Shaping a nanobody against Cas6/Csy4

The surface this nanobody covers combines an exposed strand edge, a hydrophobic patch beside a helix, and loops bearing charged side chains. It belongs to Cas6/Csy4, a bacterial type I-F CRISPR-associated endoribonuclease. Every structure and outcome here is computed, and none is measured.

Target sequence: MRPDVYCNVELRGRQGLPAALFVGKALSILHPHFSKHSDTFAVAFPELWKGDVPSPGKTLRLFSTDRDALEAALDLLEQDPHLRDLLNLQRVRKVPEAWEGPWVVHERFRVPSRKGKDETHQAKRLRLRASRLAEAQRLPYLKLRSRSNGQEFSLFFQTQEVSAFPKFLGTPDGYGLSRPSAPVPLPKLE

Starting nanobody: QVQLVESGGGLVQAGGSLRLSCAASGSIVLILPGGWYRQAPGKERELVAAIRVTGATYYADSVKGRFTISRDNAKNTVYLQMNSLKPEDTAVYYCNFIFLGVRDGDIITNDYWGKGTPVTVSS

Structure prediction before any mutation:
Amino acid sequence: MRPDVYCNVELRGRQGLPAALFVGKALSILHPHFSKHSDTFAVAFPELWKGDVPSPGKTLRLFSTDRDALEAALDLLEQDPHLRDLLNLQRVRKVPEAWEGPWVVHERFRVPSRKGKDETHQAKRLRLRASRLAEAQRLPYLKLRSRSNGQEFSLFFQTQEVSAFPKFLGTPDGYGLSRPSAPVPLPKLE
Amino acid sequence: QVQLVESGGGLVQAGGSLRLSCAASGSIVLILPGGWYRQAPGKERELVAAIRVTGATYYADSVKGRFTISRDNAKNTVYLQMNSLKPEDTAVYYCNFIFLGVRDGDIITNDYWGKGTPVTVSS
């Protein structure tokens, strides 16, 4: 996917709750719209903090290949009665046509499932699982709700800045993030 | 199920000290920041102190230099040492732990809260 337009969606915190919680709520609202528009939306976190307590920050940068689809997504956010008083939407902007770098890739971070049947491979799997759970403690995350089963989960992600455009492009997942080994590079705009 | 057991609250004179503890039990793989919050009557709950599994700490400005948060990872216990207590520290103190679980390749963060332990600081 290569985006044509974007909008910064800024969320305020409320009642002692951090802004990142409401960024997660915004992304949960957008997920059905993203799922209906394959390869159309991706998200970035321009205020990502990687320091002592990692955070996605207060701004969701929403990229799209389709201005009308982007504006419909913004309307969904503004219609939500719990979110609309916390939103600060910047205007829709064009992605610069001659962007030469850098790019960011926000990749969904997952942990190997536990099988328990193959004892030979289970020890290696459990060590990898433990290693990735420890790594997750240093990653930003968003609390989301799965549409398939209604359960809450936490979407952890890793971020890489790349100076060269990748040879192979991925398709964003239903939350607008890169899948493992399938980069969706987004312009690291100001 | 995870249970949080808070202890160490009570009545103390201004200038005194208390040590709160919060022990977590259950299936605990990893713990993100543990912390202490407080809520005074008629006020919103506020973060007092937090500590990561790495030992890194955060303190609210109102308690810096007087309160010390620590943790024992082997016991899944977080402590709050409260020195030089003031009447303004009067509140119900709640501990909070965030646990990591995994389901179908997704990480689950679970926020757990204690029942609260009252602290009263008399003049």

Numbering runs sequentially along each chain, without an antibody scheme. The binder's third loop, CDR3, makes most of the starting contacts. Each candidate carries substitutions in the parent, meaning the best binder so far.

Binder Ile107, in CDR3, rests against target Phe109, Val111 and Phe156. Does Ile107→Phe hurt predicted binding?

Result: No, it helps, and this candidate becomes the parent. Phe107 keeps those contacts and a backbone hydrogen bond to target Ser154, while adding packing against Arg110, Leu133, Ala136 and Ser154. The larger ring probably fills this mostly hydrophobic patch better.

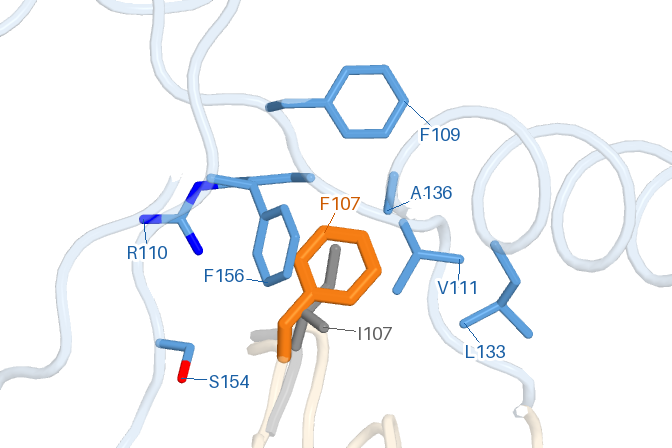
Ile107→Phe, with the old side chain gray, the new one orange, and target residues including Val111, Leu133 and Phe156 blue. Throughout, dashed lines are the polar contacts of just the one model drawn; the text goes by what most predictions agree on, which may be fewer bonds.

In CDR1, Leu30 leans on target Leu133, while Gly105 in CDR3 grazes target Arg110 and Val111. Judge Leu30→Ile with Gly105→Trp: does predicted binding drop?

Result: Yes, sharply, and the parent stays. No reliable binding pose emerges, so contacts cannot explain the loss. Tryptophan may crowd a turn that suits glycine, but this pair does not separate the two substitutions.

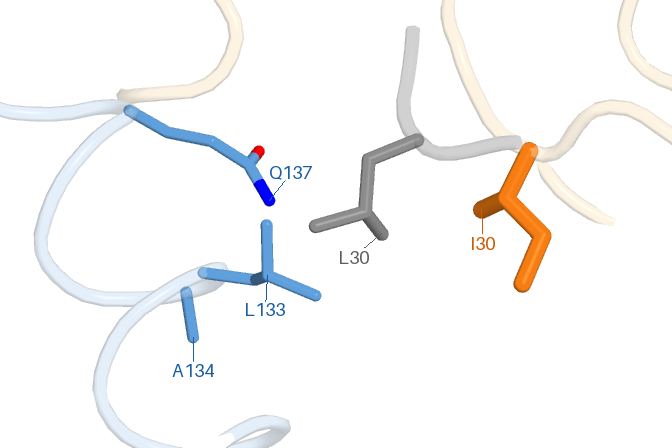
Leu30→Ile, overlaid on the parent's pose, beside target Leu133, Ala134 and Gln137.

CDR3's Arg103 hydrogen-bonds to target Gln151. Binder Thr109 lies against target Tyr141, Ser154 and Phe156, with hydrogen bonds to Lys143 and Ser154. Is predicted binding lower or higher after Arg103→His and Thr109→Glu?

Result: Much lower, so neither is kept. The binder cannot be placed with confidence. A longer, charged side chain in threonine's snug site is a plausible cause, though losing the arginine may also matter.

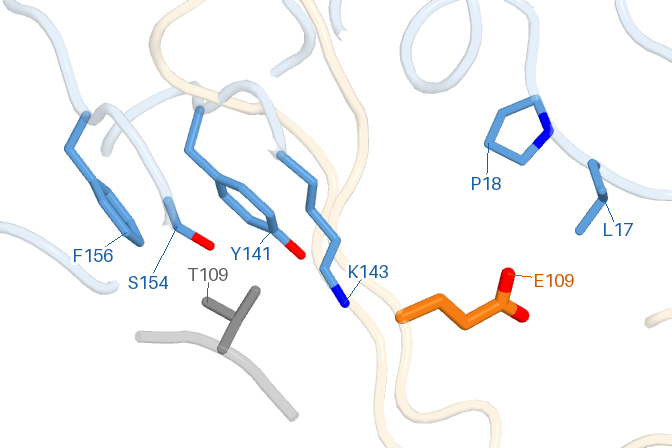
Thr109→Glu, overlaid on the parent's pose, near target Tyr141, Lys143, Ser154 and Phe156.

Arg103→Ser replaces the same partner of target Gln151, and Asp111→Tyr changes a CDR3 residue that only brushes target Lys143. Is a colleague right to expect poorer binding from this pair?

Result: Yes, predicted binding is far poorer, with no dependable pose, and the parent stands. Arg103 is common to this setback and the previous one, but is not changed alone. Removing a negative charge near the target's lysine could also contribute.

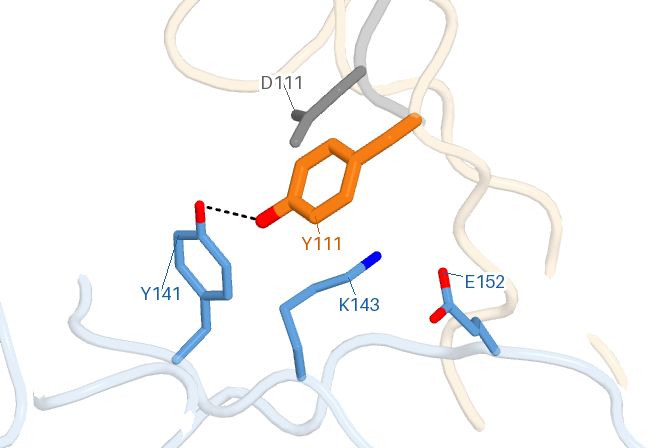
Asp111→Tyr with target Tyr141, Lys143 and Glu152.

Thr57 in CDR2 has no stable contact, whereas Asp106 in CDR3 forms salt bridges with target Arg108 and Arg110 and touches Phe153. Do Thr57→Ala and Asp106→Asn hurt predicted binding?

Result: No, they help, and both carry forward. Asn106 hydrogen-bonds to target Arg108 and still meets Phe153, Ala57 grazes target Asp52, and binder Arg103 gains a hydrogen bond to the backbone of target Glu152. The salt bridges appear dispensable, though either substitution could account for the gain.

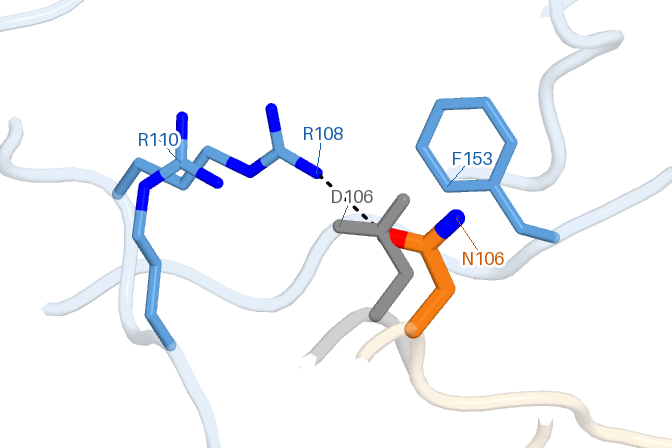
Asp106→Asn with target Arg108, Arg110 and Phe153.

Binder Asn106 now engages target Arg108 and Phe153, while nearby Asn110 in CDR3 has no lasting target partner. Judge Asn106→Gly with Asn110→Tyr: does modelled binding drop?

Result: Yes, steeply, and the candidate is set aside without a trustworthy pose. Glycine may sacrifice contacts and loosen the loop, or tyrosine may disturb its shape.

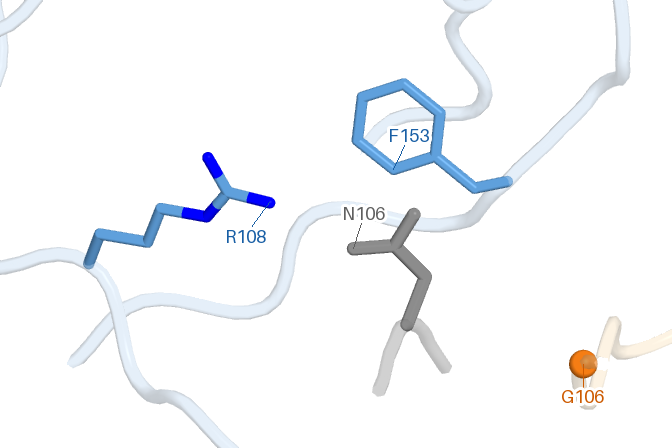
Asn106→Gly, overlaid on the parent's pose, with target Arg108 and Phe153.

In the current parent, CDR1's Leu30 only skims target Gln137. Is predicted binding lower or higher after Leu30→Ile alone?

Result: Neither; it is essentially the same, so leucine stays. Ile30 packs against target Leu133 and Gln137, and binder Leu32 reaches target Tyr141, without evident benefit. This tolerance points to Gly105→Trp as the likely trouble in the earlier pair, although the parent has since changed.

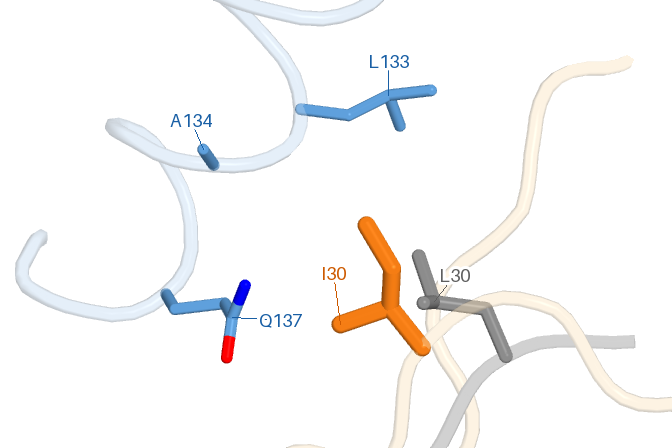
Leu30→Ile with target Leu133, Ala134 and Gln137.

Neither Pro33 in CDR1 nor Ala56 in CDR2 touches the target consistently. Is it true, as a colleague suspects, that Pro33→Gly with Ala56→Gly weakens predicted binding?

Result: No, it is predicted to bind far more strongly and becomes the parent. Gly33 still has no steady contact, and Gly56 just brushes target Asp52 and Val53. Elsewhere, binder Leu30, Leu32 and framework Glu44 gain packing against target Leu133, Tyr141 and Gln15, respectively, while binder Arg52 loses its hydrogen bond to the backbone of target Asp52. One or both glycines may let the binder settle into a better fit.

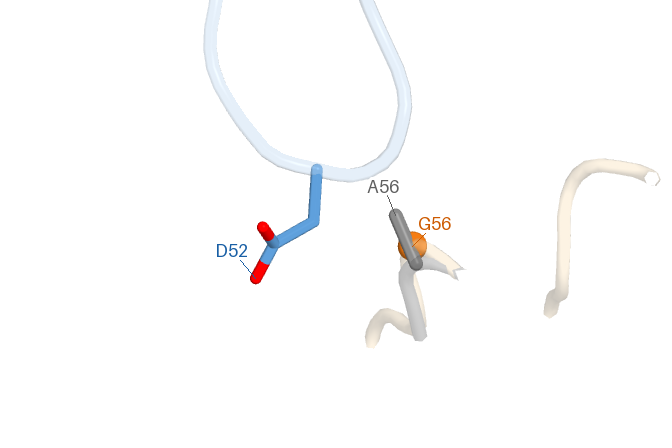
Ala56→Gly near target Asp52, with the old binder overlaid on the new pose.

CDR1's Ile31 lightly touches target Gln137, and CDR3's Val102 nestles against target Val111, Arg129 and Leu133. Do Ile31→Gln and Val102→Ala hurt computed binding?

Result: No, it is essentially unchanged, and the parent is retained. Ala102 keeps target Val111 but loses Leu133, and binder Arg103 loses its bond to target Gln151. New backbone hydrogen bonds, from Gln31 to target Gln137 and Ala102 to target Arg129, may compensate.

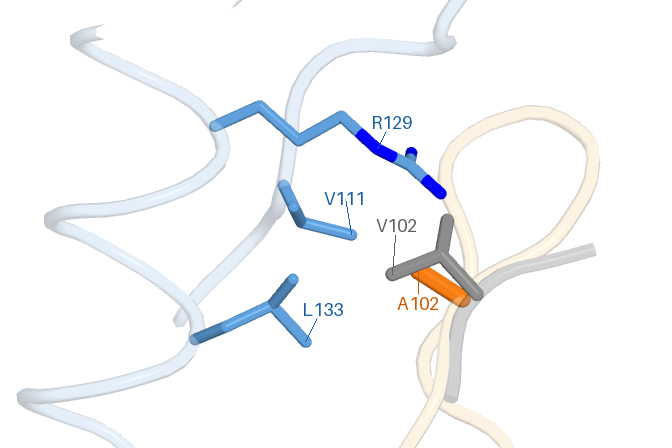
Val102→Ala with target Val111, Arg129 and Leu133.

Leu100 in CDR3 covers target Leu133 and Phe156, while binder Thr109 offers its hydroxyl to target Ser154. Judge Leu100→Met with Thr109→Val: does predicted binding drop?

Result: Yes, by a wide margin, and both are discarded. Valine preserves threonine's packing and backbone bonds but lacks the hydroxyl bond. Met100 trades target Leu133 for Ala136, binder Val102 and Phe107 also lose Leu133, and Phe107 loses target Arg110. The missing hydrogen bond, the disturbed hydrophobic cluster or both could be responsible.

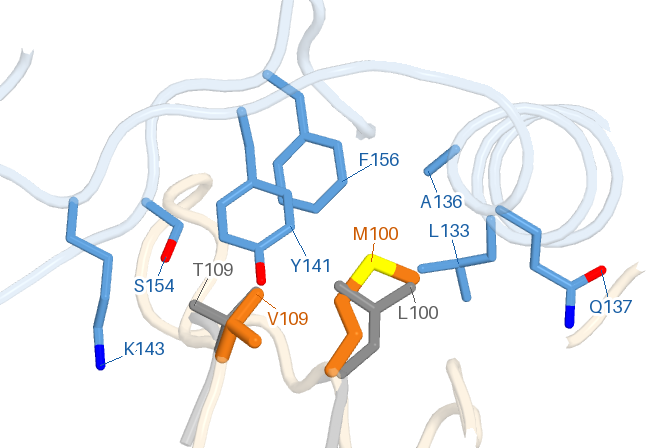
Thr109→Val and Leu100→Met among target Leu133, Ala136, Tyr141, Ser154 and Phe156.

Asp104 in CDR3 makes no persistent contact in this parent. Is predicted binding lower or higher after Asp104→Asn?

Result: Neither; it is about the same, and aspartate remains. Asn104 merely grazes target Gln151, suggesting that the charge here matters little.

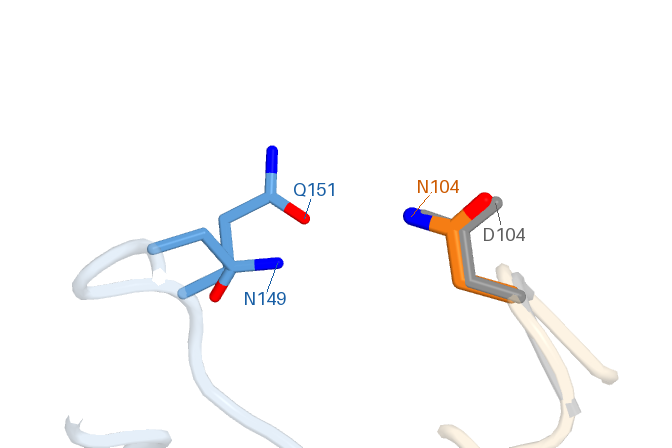
Asp104→Asn near target Asn149 and Gln151.

Binder Ala57 brushes target Asp52 and Val53, while binder Val102 sits against target Val111, Arg129 and Leu133. Would you agree with a colleague who expects poorer binding after Ala57→Gly and Val102→Tyr?

Result: Yes, predicted binding is poorer, so the parent holds. Gly57 keeps the same light contacts. Tyr102 touches target Val111 and hydrogen-bonds to its backbone, but leaves Arg129 and Leu133. Despite some gains elsewhere, the binder also loses a hydrogen bond to target Gln151 and a salt bridge to Lys143. Tyrosine may be too bulky here, though the glycine could share the blame.

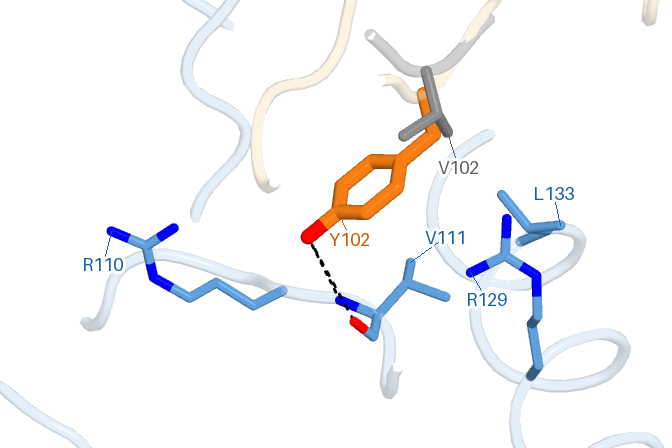
Val102→Tyr with target Arg110, Val111, Arg129 and Leu133.

Tyr58 in CDR2 rests on target Val53. Does Tyr58→Asn hurt modelled binding?

Result: No, it is essentially unchanged, and the parent keeps its tyrosine. Asparagine touches the same valine, so this contact does not seem to need an aromatic ring.

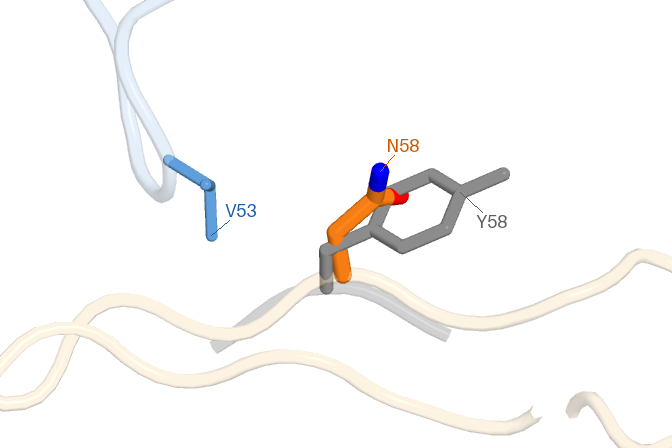
Tyr58→Asn beside target Val53.

CDR2's Arg52 lies along target Val53 and Pro54 and hydrogen-bonds to the target backbone at Pro54, Gln137 and Leu139. CDR3's Ile98 skims target Tyr141. Judge Arg52→Lys with Ile98→Thr: does predicted binding drop?

Result: Yes, greatly, and neither is adopted. Lys52 retains the packing but, of those hydrogen bonds, only the one to Gln137. Thr98 still skims Tyr141. Lysine probably cannot bridge backbone oxygens as arginine's branched tip does, although an effect of Thr98 cannot be excluded.

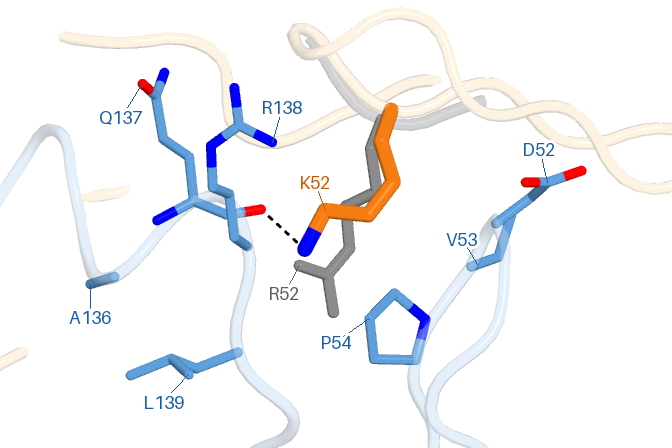
Arg52→Lys among target Val53, Pro54, Gln137 and Leu139.

Binder Arg52 thus still links the target backbone at Pro54, Gln137 and Leu139. Is predicted binding lower or higher after Arg52→Tyr alone?

Result: Far lower, and arginine stays. Tyr52 touches only target Val53 and makes none of those hydrogen bonds. Other contacts shift, and binder Asp111 loses its salt bridge to target Lys143. Together with the lysine candidate, this suggests that neither bulk nor positive charge can replace arginine's spread of hydrogen-bond donors.

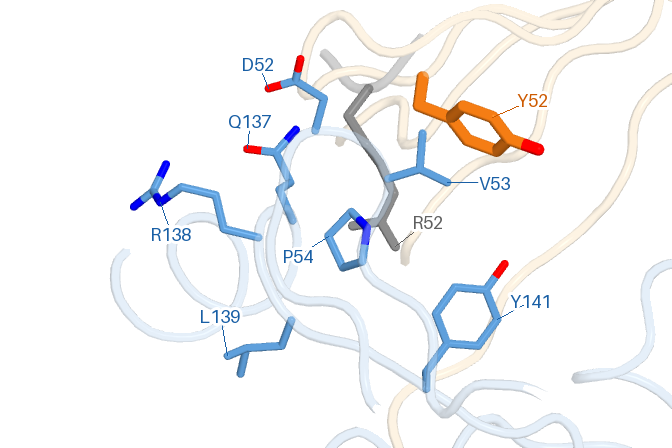
Arg52→Tyr among target Val53, Pro54, Gln137, Leu139 and Tyr141.

The best design overall combines Pro33→Gly, Ala56→Gly, Thr57→Ala, Asp106→Asn and Ile107→Phe. It has a confidently modelled interface and is predicted to bind far better than the start.

Final nanobody: QVQLVESGGGLVQAGGSLRLSCAASGSIVLILGGGWYRQAPGKERELVAAIRVTGGAYYADSVKGRFTISRDNAKNTVYLQMNSLKPEDTAVYYCNFIFLGVRDGNFITNDYWGKGTPVTVSS

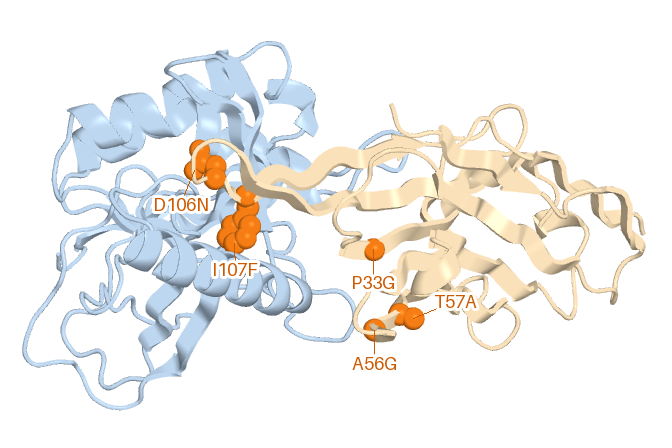
The final complex, with the target pale blue, the binder pale orange, and side chains that differ from the start as orange spheres.

Against this target, the predictions favor a CDR3 that pairs its backbone with the strand at target Ser154 and covers the patch around target Val111, Leu133 and Phe156. On the binder, that means an aromatic ring at 107, supported by aliphatic side chains at 100 and 102. Paired substitutions more tentatively support a small hydroxyl-bearing residue at 109, a polar one such as asparagine at 106, and arginine at 103. Outside CDR3, the predictions favor arginine at 52 to bridge the target's backbone, and glycines at 33 and 56, tested only together.

Binder positions 30, 58 and 104 tolerate the single substitutions tried. The clearest thing to avoid is replacing Arg52. With less certainty, the predictions also discourage bulk at 102 or 105, glycine at 106, and trading the hydroxyl of Thr109 for a charge or a plain hydrocarbon.